# Designing a minibinder for a Eubacteriales acetyltransferase-domain protein

The starting design is a helical minibinder of 88 residues that lays its third and fourth helices against the target, an N-acetyltransferase domain-containing protein from Eubacteriales.

Starting design: SDEELLEEFTRLYKEKGLNPKKEEYRKRFMEVLRELREEDPELFLDVVRLFIKQLKNAKTEKEKEYIFQFVKILTEELKELLERKRRQ

Target: MSPLRFFTAEDPDMVWVRAIRRQVFVQDLGVPEQQEFDAADLPGADTVYALLAAEGCPLGTGRLQGAAENYKIGRIAFLPAARGQGSGRRLVTALVRRAAEQGAHRVPVDARLEAVGFYEKLGFVPCGQPFVQRGMRHLPMELTGAALRRLLGENDHDEEEK

Predicted starting complex, target first:
Amino acid sequence: MSPLRFFTAEDPDMVWVRAIRRQVFVQDLGVPEQQEFDAADLPGADTVYALLAAEGCPLGTGRLQGAAENYKIGRIAFLPAARGQGSGRRLVTALVRRAAEQGAHRVPVDARLEAVGFYEKLGFVPCGQPFVQRGMRHLPMELTGAALRRLLGENDHDEEEK
Amino acid sequence: SDEELLEEFTRLYKEKGLNPKKEEYRKRFMEVLRELREEDPELFLDVVRLFIKQLKNAKTEKEKEYIFQFVKILTEELKELLERKRRQ
């Protein structure tokens, strides 16, 4: 699998990021439109984005916000056509790898409760109390230590589709 | 060619989505695509190829409706992109 391209908020490919997030979070999940995009999405923020393509089609996205070893994964979203083909594992692994290349030893995510099982399978563990954001319940989780190294070493093996 | 891609998109769109509301979305989208072709040809190709592929693969009414909703959303995002380029 070729490495994903990472880009900042000034990149024209942000049109895909915004469109996919509006479709998944605003339309499908009911997030109020004015709450979906935040300060981390502004030009000049320390946020990078990736797109996951299936057969050349941008169908999923995620972001990695932060700097100086303090990176956080967020806004993981897939159009239905990309779901269930290992796409989530591929995208999150790429974001984790990027963070590790930038010096991170710990990669947190605020997981929607419906996604906790997905992150647990990747080796993330809970690291805080549940909370509500954008009208959805979340559980803070993190990937660190041996689990982090295992994910980055195991991503070259094919996985059963979930 | 670009015109061949637009013709294929139009044919597929009309084949899969034949009500007046979807035709209105198509017309708006085509207007934006023509401007995009001039301003960012690589993004133009990516967008058209995406929808050709999605329309070819759509089998159910739910899949078709999702694509048409996404056309509406992407049209607005592309309009904002083009407006930003004009201000720079």
């Amino acid at each position: 699998m070729s490495p994903l391209r990472f880009f900042t908020a000034e990149d024209p490919d942000m049109v895909w990021v915004r469109a996919i997030r509006r479709q998944v979070f605003v339309q499908d999940l009911g997030v109020p439109e004015q709450q979906e995009f935040d300060a981390a999405d502004l030009p000049g923020a320390d946020t990078v984005y990736a797109l996951l393509a299936a057969e050349g089609c941008p169908l999923g996205t995620g972001r990695l916000q932060g700097a100086a070893e303090n990176y956080k994964i967020g806004r993981i979203a897939f159009l239905p056509a990309a779901r269930g083909q290992g796409s989530g594992r591929r995208l999150v692994t790429a974001l984790v790898r990027r963070a590790a290349e930038q010096g991170a030893h710990r990669v947190p995510v605020d997981a929607r409760l419906e996604a906790v099982g997905f992150y647990e399978k990747l080796g993330f563990v809970p690291c805080g109390q549940p909370f509500v954001q954008r009208g959805m319940r979340h559980l803070p989780m993190e990937l660190t230590g041996a689990a982090l190294r295992r994910l980055l070493g195991e991503n070259d093996h094919d996985e059963e589709e979930k | 060619s670009d015109e061949e891609l637009l013709e294929e998109f139009t044919r597929l769109y009309k084949e899969k989505g034949l009500n007046p509301k979807k035709e209105e979305y198509r017309k708006r989208f085509m207007e934006v695509l023509r401007e995009l072709r001039e301003e960012d040809p690589e993004l133009f190709l990516d967008v058209v190829r995406l929808f050709i592929k999605q329309l070819k693969n759509a089998k159910t009414e739910k899949e078709k409706e999702y694509i048409f909703q996404f056309v509406k959303i992407l049209t607005e995002e592309l309009k904002e992109l083009l407006e930003r380029k004009r201000r720079q």

The binder's Leu43, Val47, Leu50 and Leu74 gather around target Trp16, while its Phe70 and Ile73 lie further along the same target helix. Polar links join binder Lys53 to target Glu55, binder Tyr66 to target Asp28, and binder Glu77 to target Arg18 and Arg22.

Every structure and binding outcome here is computed, not measured. Each design adds mutations to the running best, which at first is the starting design.

## 1. Q69W

Does Q69W cost us anything in predicted binding?

Result: Yes, a great deal. Binder Gln69, on helix 4, only grazes target Gln23 and Gln27. With tryptophan there, the binder can no longer be placed reliably on the target. This polar edge may be a poor home for a bulky ring.

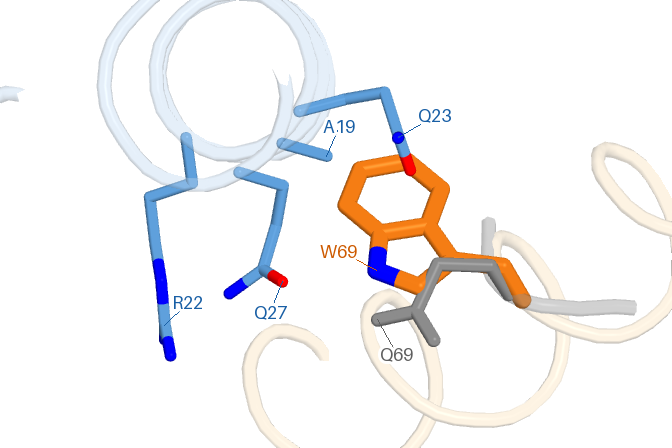
Q69W laid onto the earlier pose, with the old side chain gray, the new one orange, and target Ala19, Arg22, Gln23 and Gln27 blue. Here and below, any dashes link polar atoms that lie close in one sampled model; the text goes by what most predictions agree on, which may be fewer bonds.

## 2. K53I/Q69H/E77W

What would you expect K53I/Q69H/E77W to do to binding strength, if anything?

Result: Probably weaken it severely, as the prediction yields no dependable complex. Binder Lys53 on helix 3 and Glu77 on helix 4 both lose the charges that pair with the target. That is a plausible cause, but Gln69 changes too, so the blame cannot be divided.

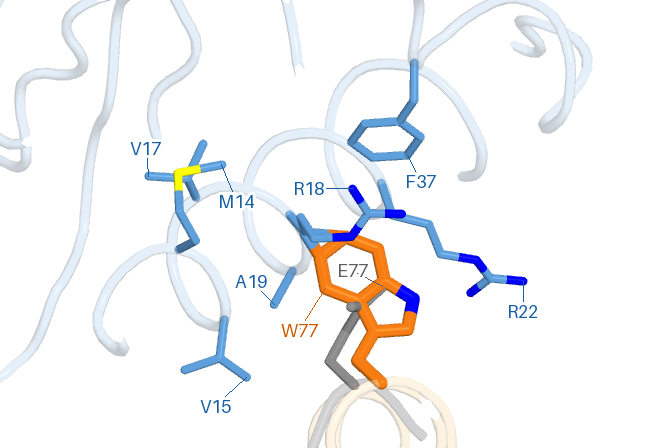
E77W among target residues including Val15, Arg18, Ala19 and Arg22.

## 3. L43F

Does L43F undermine what the running best is predicted to do well?

Result: Yes, badly. Binder Leu43, on helix 3, rests against target Val15 and Trp16, and phenylalanine leaves the binding arrangement uncertain. Both side chains are hydrophobic, which suggests the trouble is the ring's size or flat shape.

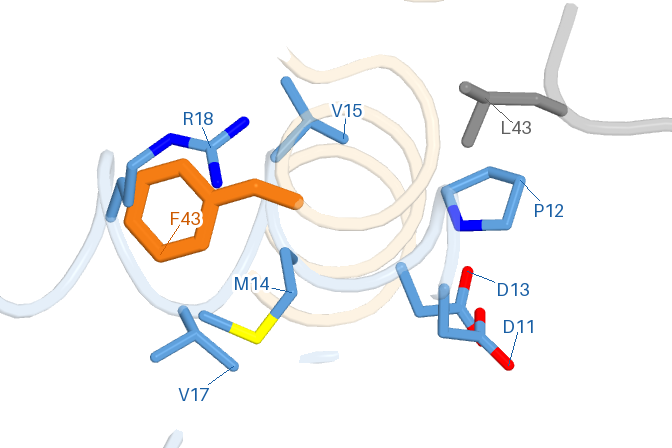
L43F laid onto the earlier pose, near target Pro12, Met14, Val15 and Arg18.

## 4. K53W/F70I/E77Y

Is the binder predicted to bind better with K53W/F70I/E77Y?

Result: No, far worse. No convincing complex emerges. Binder positions 53 and 77 again lose their ability to form salt bridges, and position 70 loses the ring that covers target Ala19, Ile20, Gln23 and Leu79. Any of these losses could matter.

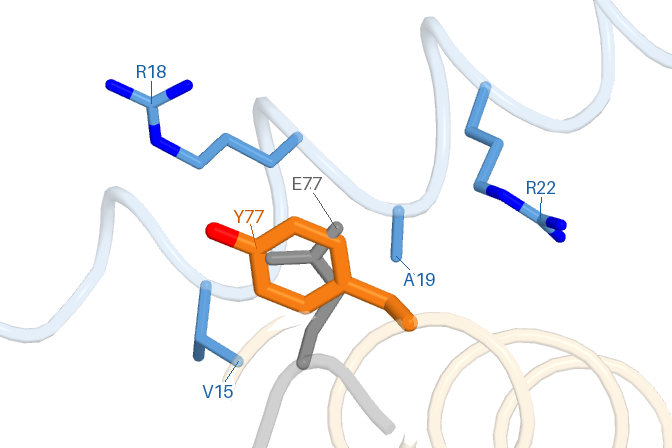
E77Y beside target Val15, Arg18, Ala19 and Arg22.

## 5. V47I

Does V47I cost any modelled binding to the target?

Result: No, it gains predicted binding, and this design becomes the running best. Binder position 47, on helix 3, touches target Trp16 both before and after. Isoleucine keeps valine's branching and adds a carbon, so it probably fills the space beside the tryptophan ring more snugly.

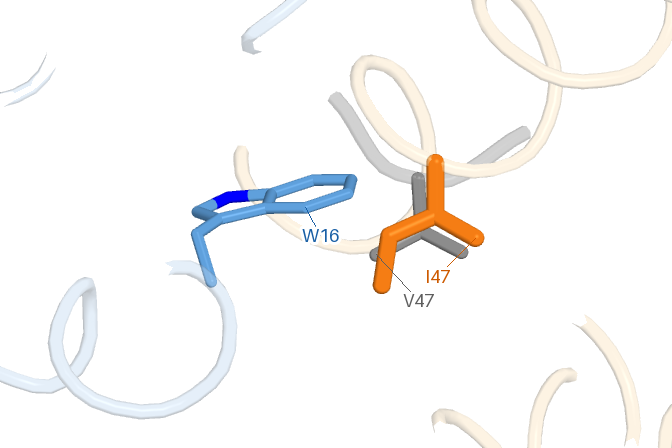
V47I next to target Trp16.

## 6. L43M/Y66A/F70I

What effect on binding would you expect from L43M/Y66A/F70I?

Result: Probably a sharp weakening, since the modelled binder finds no reliable seat. Binder Tyr66, on helix 4, lies against target Gln23 and Pro80 and hydrogen-bonds to Asp28, a bond alanine's side chain cannot make. Binder Phe70 and Leu43, both touching target Trp16 in the running best, change as well, so no single cause stands out.

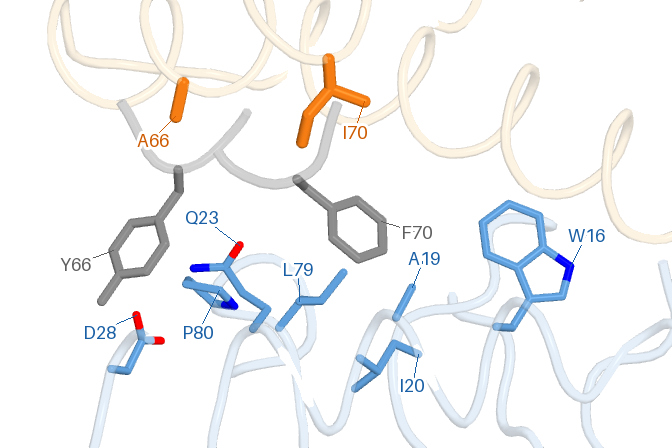
F70I and Y66A laid onto the earlier pose, with target Trp16, Ile20, Gln23, Asp28, Leu79 and Pro80.

## 7. I47V/L50E/Y66L

Does I47V/L50E/Y66L undermine the running best's computed hold on the target?

Result: Yes, greatly. The binder shifts: its Val47 has no lasting contact, Leu66 moves to target Cys57, Leu79 and Ala81, and the salt bridge to target Glu55 breaks. Binder Glu50 stays by target Trp16 but leaves Cys57 and Pro58 for Met1. A charge in this hydrophobic patch may drive the shift, though the design also reverses the helpful V47I.

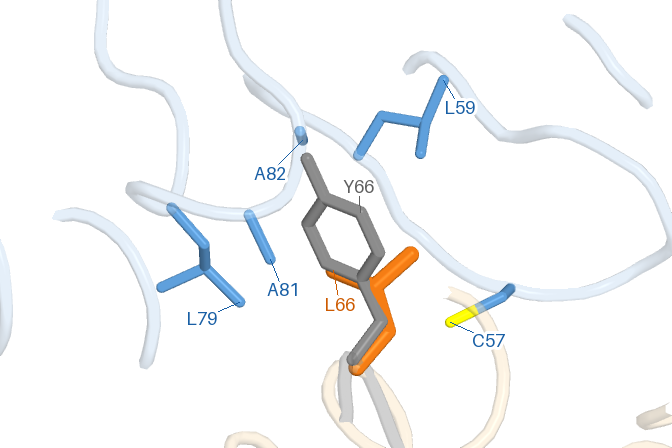
Y66L with the old binder laid onto the new pose, near target Cys57, Leu59, Leu79 and Ala81.

## 8. Q69R

Does the modelled binder bind better with Q69R?

Result: No, worse. In the running best, binder Gln69 leans on target Gln23 and Gln27. Arginine exchanges that packing for a salt bridge with target Asp28. Charged groups must shed water to pair, so the bridge may return less than the packing provides.

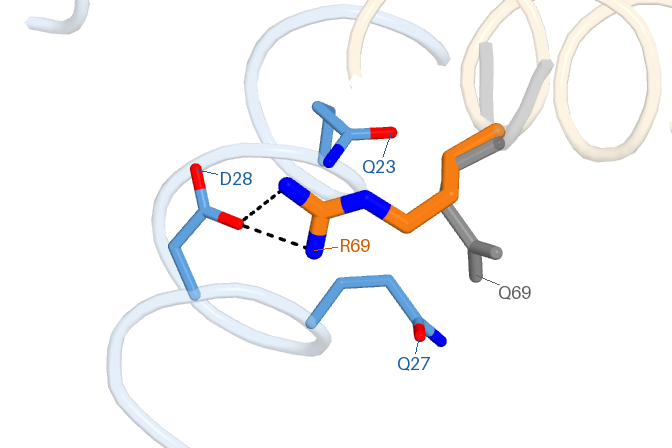
Q69R with target Gln23, Gln27 and Asp28.

## 9. P20E/D46T/Y66N

How would you expect P20E/D46T/Y66N to change binding, if at all?

Result: It is predicted to strengthen binding, and all three mutations enter the running best. On helix 3, binder Asp46 touches only target Met1, whereas threonine also reaches Trp16. Binder Asn66 keeps only target Pro80 of the tyrosine's partners, binder Leu78 leaves target Val15, and position 20 on helix 2 stays off the interface. An uncharged side chain beside Trp16 may outweigh the losses, but its effect is not isolated.

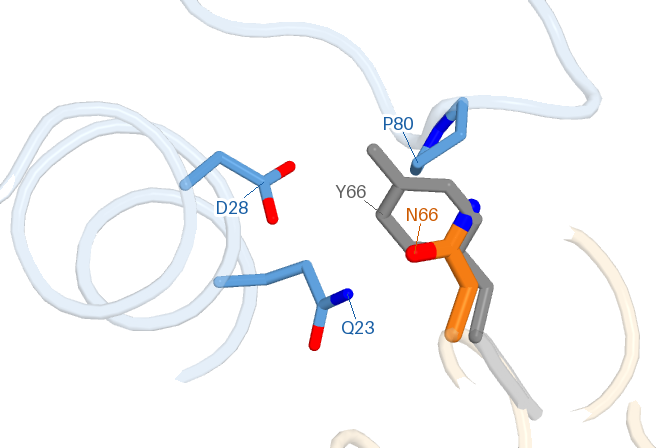
Y66N near target Gln23, Asp28 and Pro80.

## 10. L74Y

Does L74Y carry a cost in predicted binding?

Result: Yes, a heavy one. Binder Leu74 meets target Trp16 from helix 4, and with tyrosine no trustworthy placement is found. The longer side chain probably crowds this hydrophobic cluster or buries a hydroxyl without a partner.

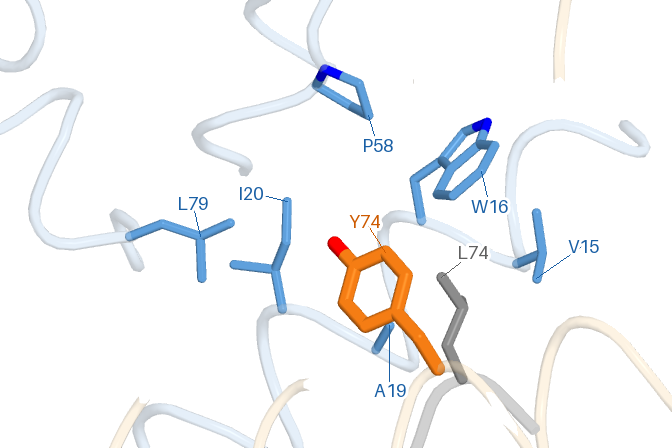
L74Y among target Val15, Trp16, Ala19, Ile20, Pro58 and Leu79.

## 11. N66R

Does N66R undermine the predicted strengths of the running best?

Result: Yes, severely. Binder position 66 trades its contact with target Pro80 for a salt bridge with Asp28. Over on helix 3, binder Leu50 loses target Cys57 and Pro58, and binder Lys53 loses target Glu55. As in design 8, pairing an arginine with Asp28 seems not to repay what is given up.

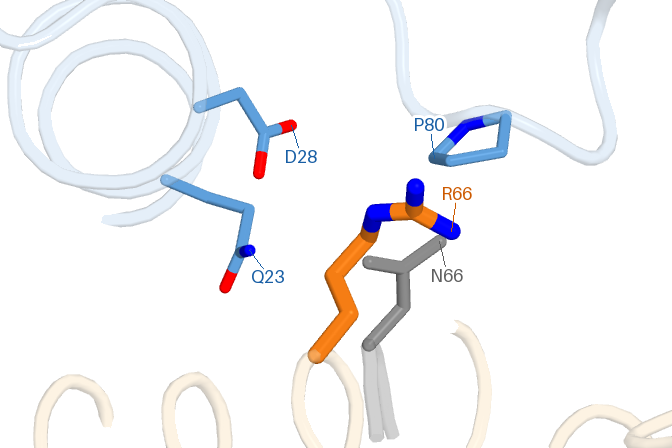
N66R beside target Gln23, Asp28 and Pro80.

## 12. L43I/E77F/R84K

Is computed binding better with L43I/E77F/R84K?

Result: No, much worse. Binder Phe77 lies against target Arg18 and Arg22 but cannot form glutamate's salt bridges. The binder slides, with its Ile43 leaving target Trp16 for Pro12 and its Leu50, Lys53 and Phe70 losing contacts. A new salt bridge from binder Lys84 to target Glu33 does not rescue the design, and which mutation causes the slide is unclear.

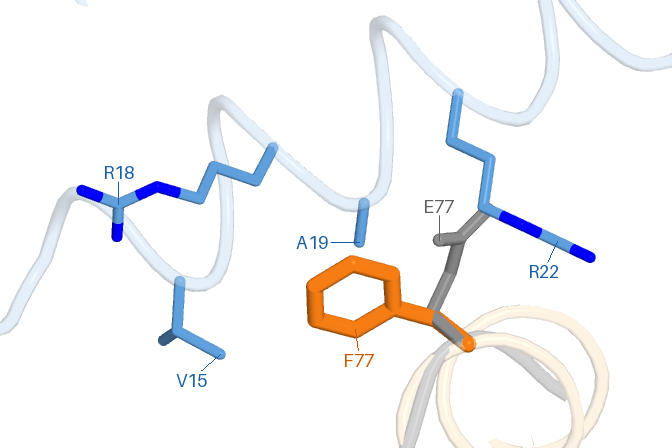
E77F with the old binder laid onto the new pose, by target Val15, Arg18, Ala19 and Arg22.

## 13. I73F

Do we give up any predicted binding with I73F?

Result: Yes, a lot. Binder Ile73, on helix 4, sits against target Ala19, Arg22 and Gln23. Phenylalanine keeps these and adds Gln27, while binder Leu74 and Glu77 reach target Val15. Binder Lys72 comes close to target Arg22, and their positive charges may repel, but otherwise the contacts do not explain so large a drop.

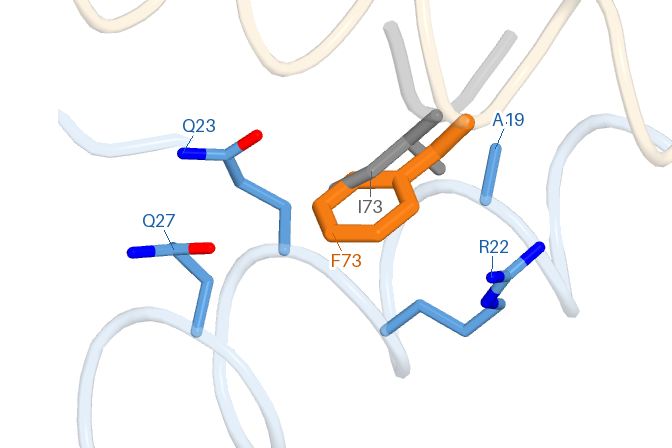
I73F with target Ala19, Arg22, Gln23 and Gln27.

## 14. L50F/K62E/F70R

What should we expect L50F/K62E/F70R to do to binding strength?

Result: Probably weaken it greatly, with no credible complex predicted. Binder Arg70 brings a charge to the largely hydrophobic surface of target Trp16, Ala19, Ile20 and Leu79. Binder Phe50 adds bulk by Trp16, and Glu62 replaces a lysine that skims the negative target Asp28. Each is a reasonable suspect.

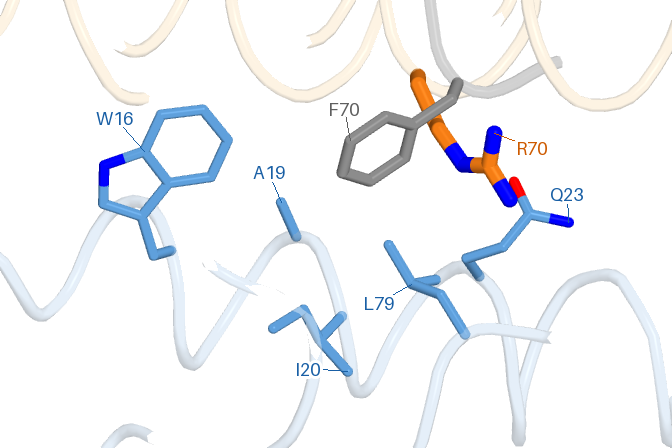
F70R among target Trp16, Ala19, Ile20, Gln23 and Leu79.

## 15. Q54N/I73L/E76I

Does Q54N/I73L/E76I undermine the running best's modelled binding?

Result: Yes, by a wide margin, and the binder's placement becomes doubtful. On helix 4, binder Glu76 loses the charge that pairs with target Arg22, and Leu73 branches differently from the isoleucine it replaces. These look likelier causes than shortening binder Gln54, which only brushes target Leu79, but none is tested alone.

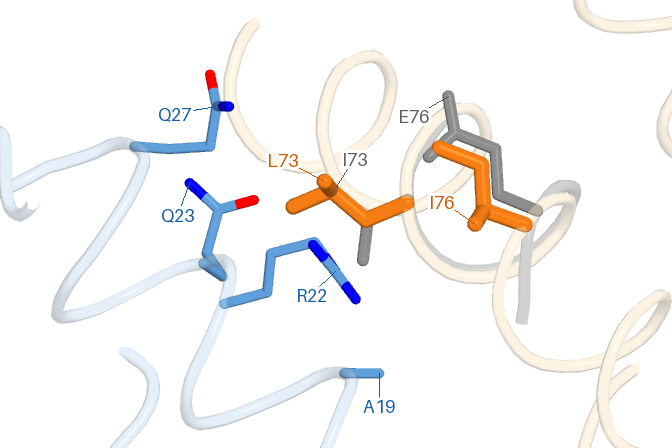
I73L and E76I near target Ala19, Arg22, Gln23 and Gln27.

## 16. L18P/K53F/K64L

Is the binder expected to bind better with L18P/K53F/K64L?

Result: Yes, better, and the running best takes all three mutations. Binder position 53 gives up its salt bridge with target Glu55, and the phenylalanine settles on target Cys57, Leu59 and Ala81. Binder Thr46 gains target Pro58, and binder Asn66 gains Gln23 and a hydrogen bond to Asp28, while binder Leu50 and Phe70 lose Pro58 and Trp16 respectively. The ring's hydrophobic packing is the likeliest benefit. Binder Pro18, in a loop, and Leu64, on helix 4, make no lasting target contact but could act through the fold.

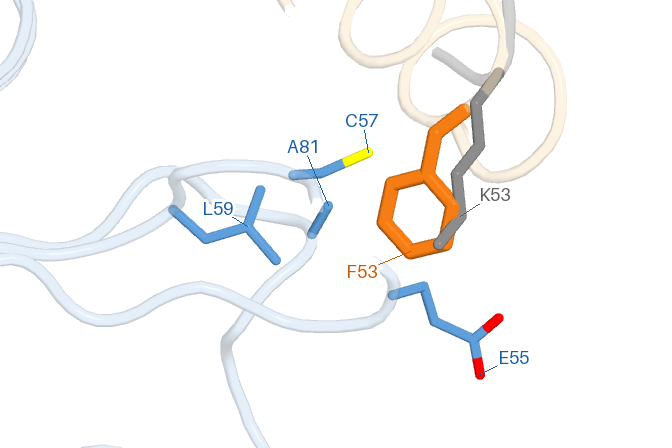
K53F with target Glu55, Cys57, Leu59 and Ala81.

## What this target wants from a binder

Design 16 is the overall best. It carries L18P/P20E/D46T/V47I/K53F/K64L/Y66N, has a confidently modelled interface, and is predicted to bind far better than the starting design.

Final design: SDEELLEEFTRLYKEKGPNEKKEEYRKRFMEVLRELREEDPELFLTIVRLFIFQLKNAKTEKELENIFQFVKILTEELKELLERKRRQ

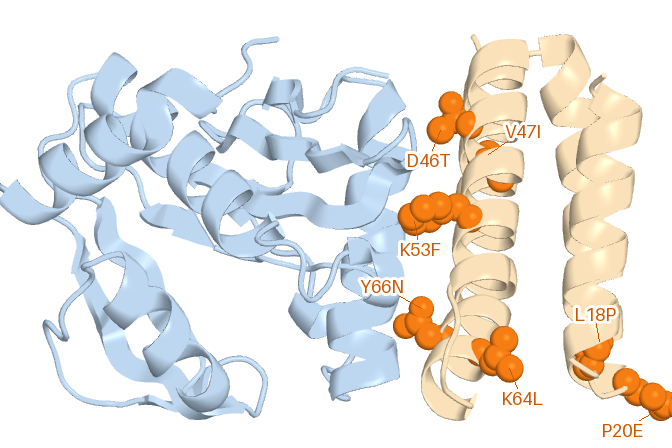
The whole final complex, with the target pale blue, the binder pale orange, and side chains that differ from the start as orange spheres.

The predictions favor medium-sized, uncharged side chains around target Trp16: binder Leu43, Thr46, Ile47, Leu50 and Leu74. The small step from valine to isoleucine at 47 is the only gain traced to a single mutation. Aromatic rings appear to suit other spots, with binder Phe70 over target Ala19, Ile20 and Leu79, and binder Phe53 over target Cys57, Leu59 and Ala81.

Along the polar edge, they favor keeping binder Ile73 and the neutral amides Asn66 and Gln69, with Glu76 and Glu77 facing the target's Arg22 and Arg18. Support for the glutamates and both phenylalanines comes from combined mutations, so it is less certain.

They disfavor aromatic bulk at binder positions 43, 69, 73 and 74, and arginine at 66 or 69. Charges at 50 and 70 are probably best avoided too. Against this target, a new contact or salt bridge does not by itself improve predicted binding, and a close fit seems to matter more.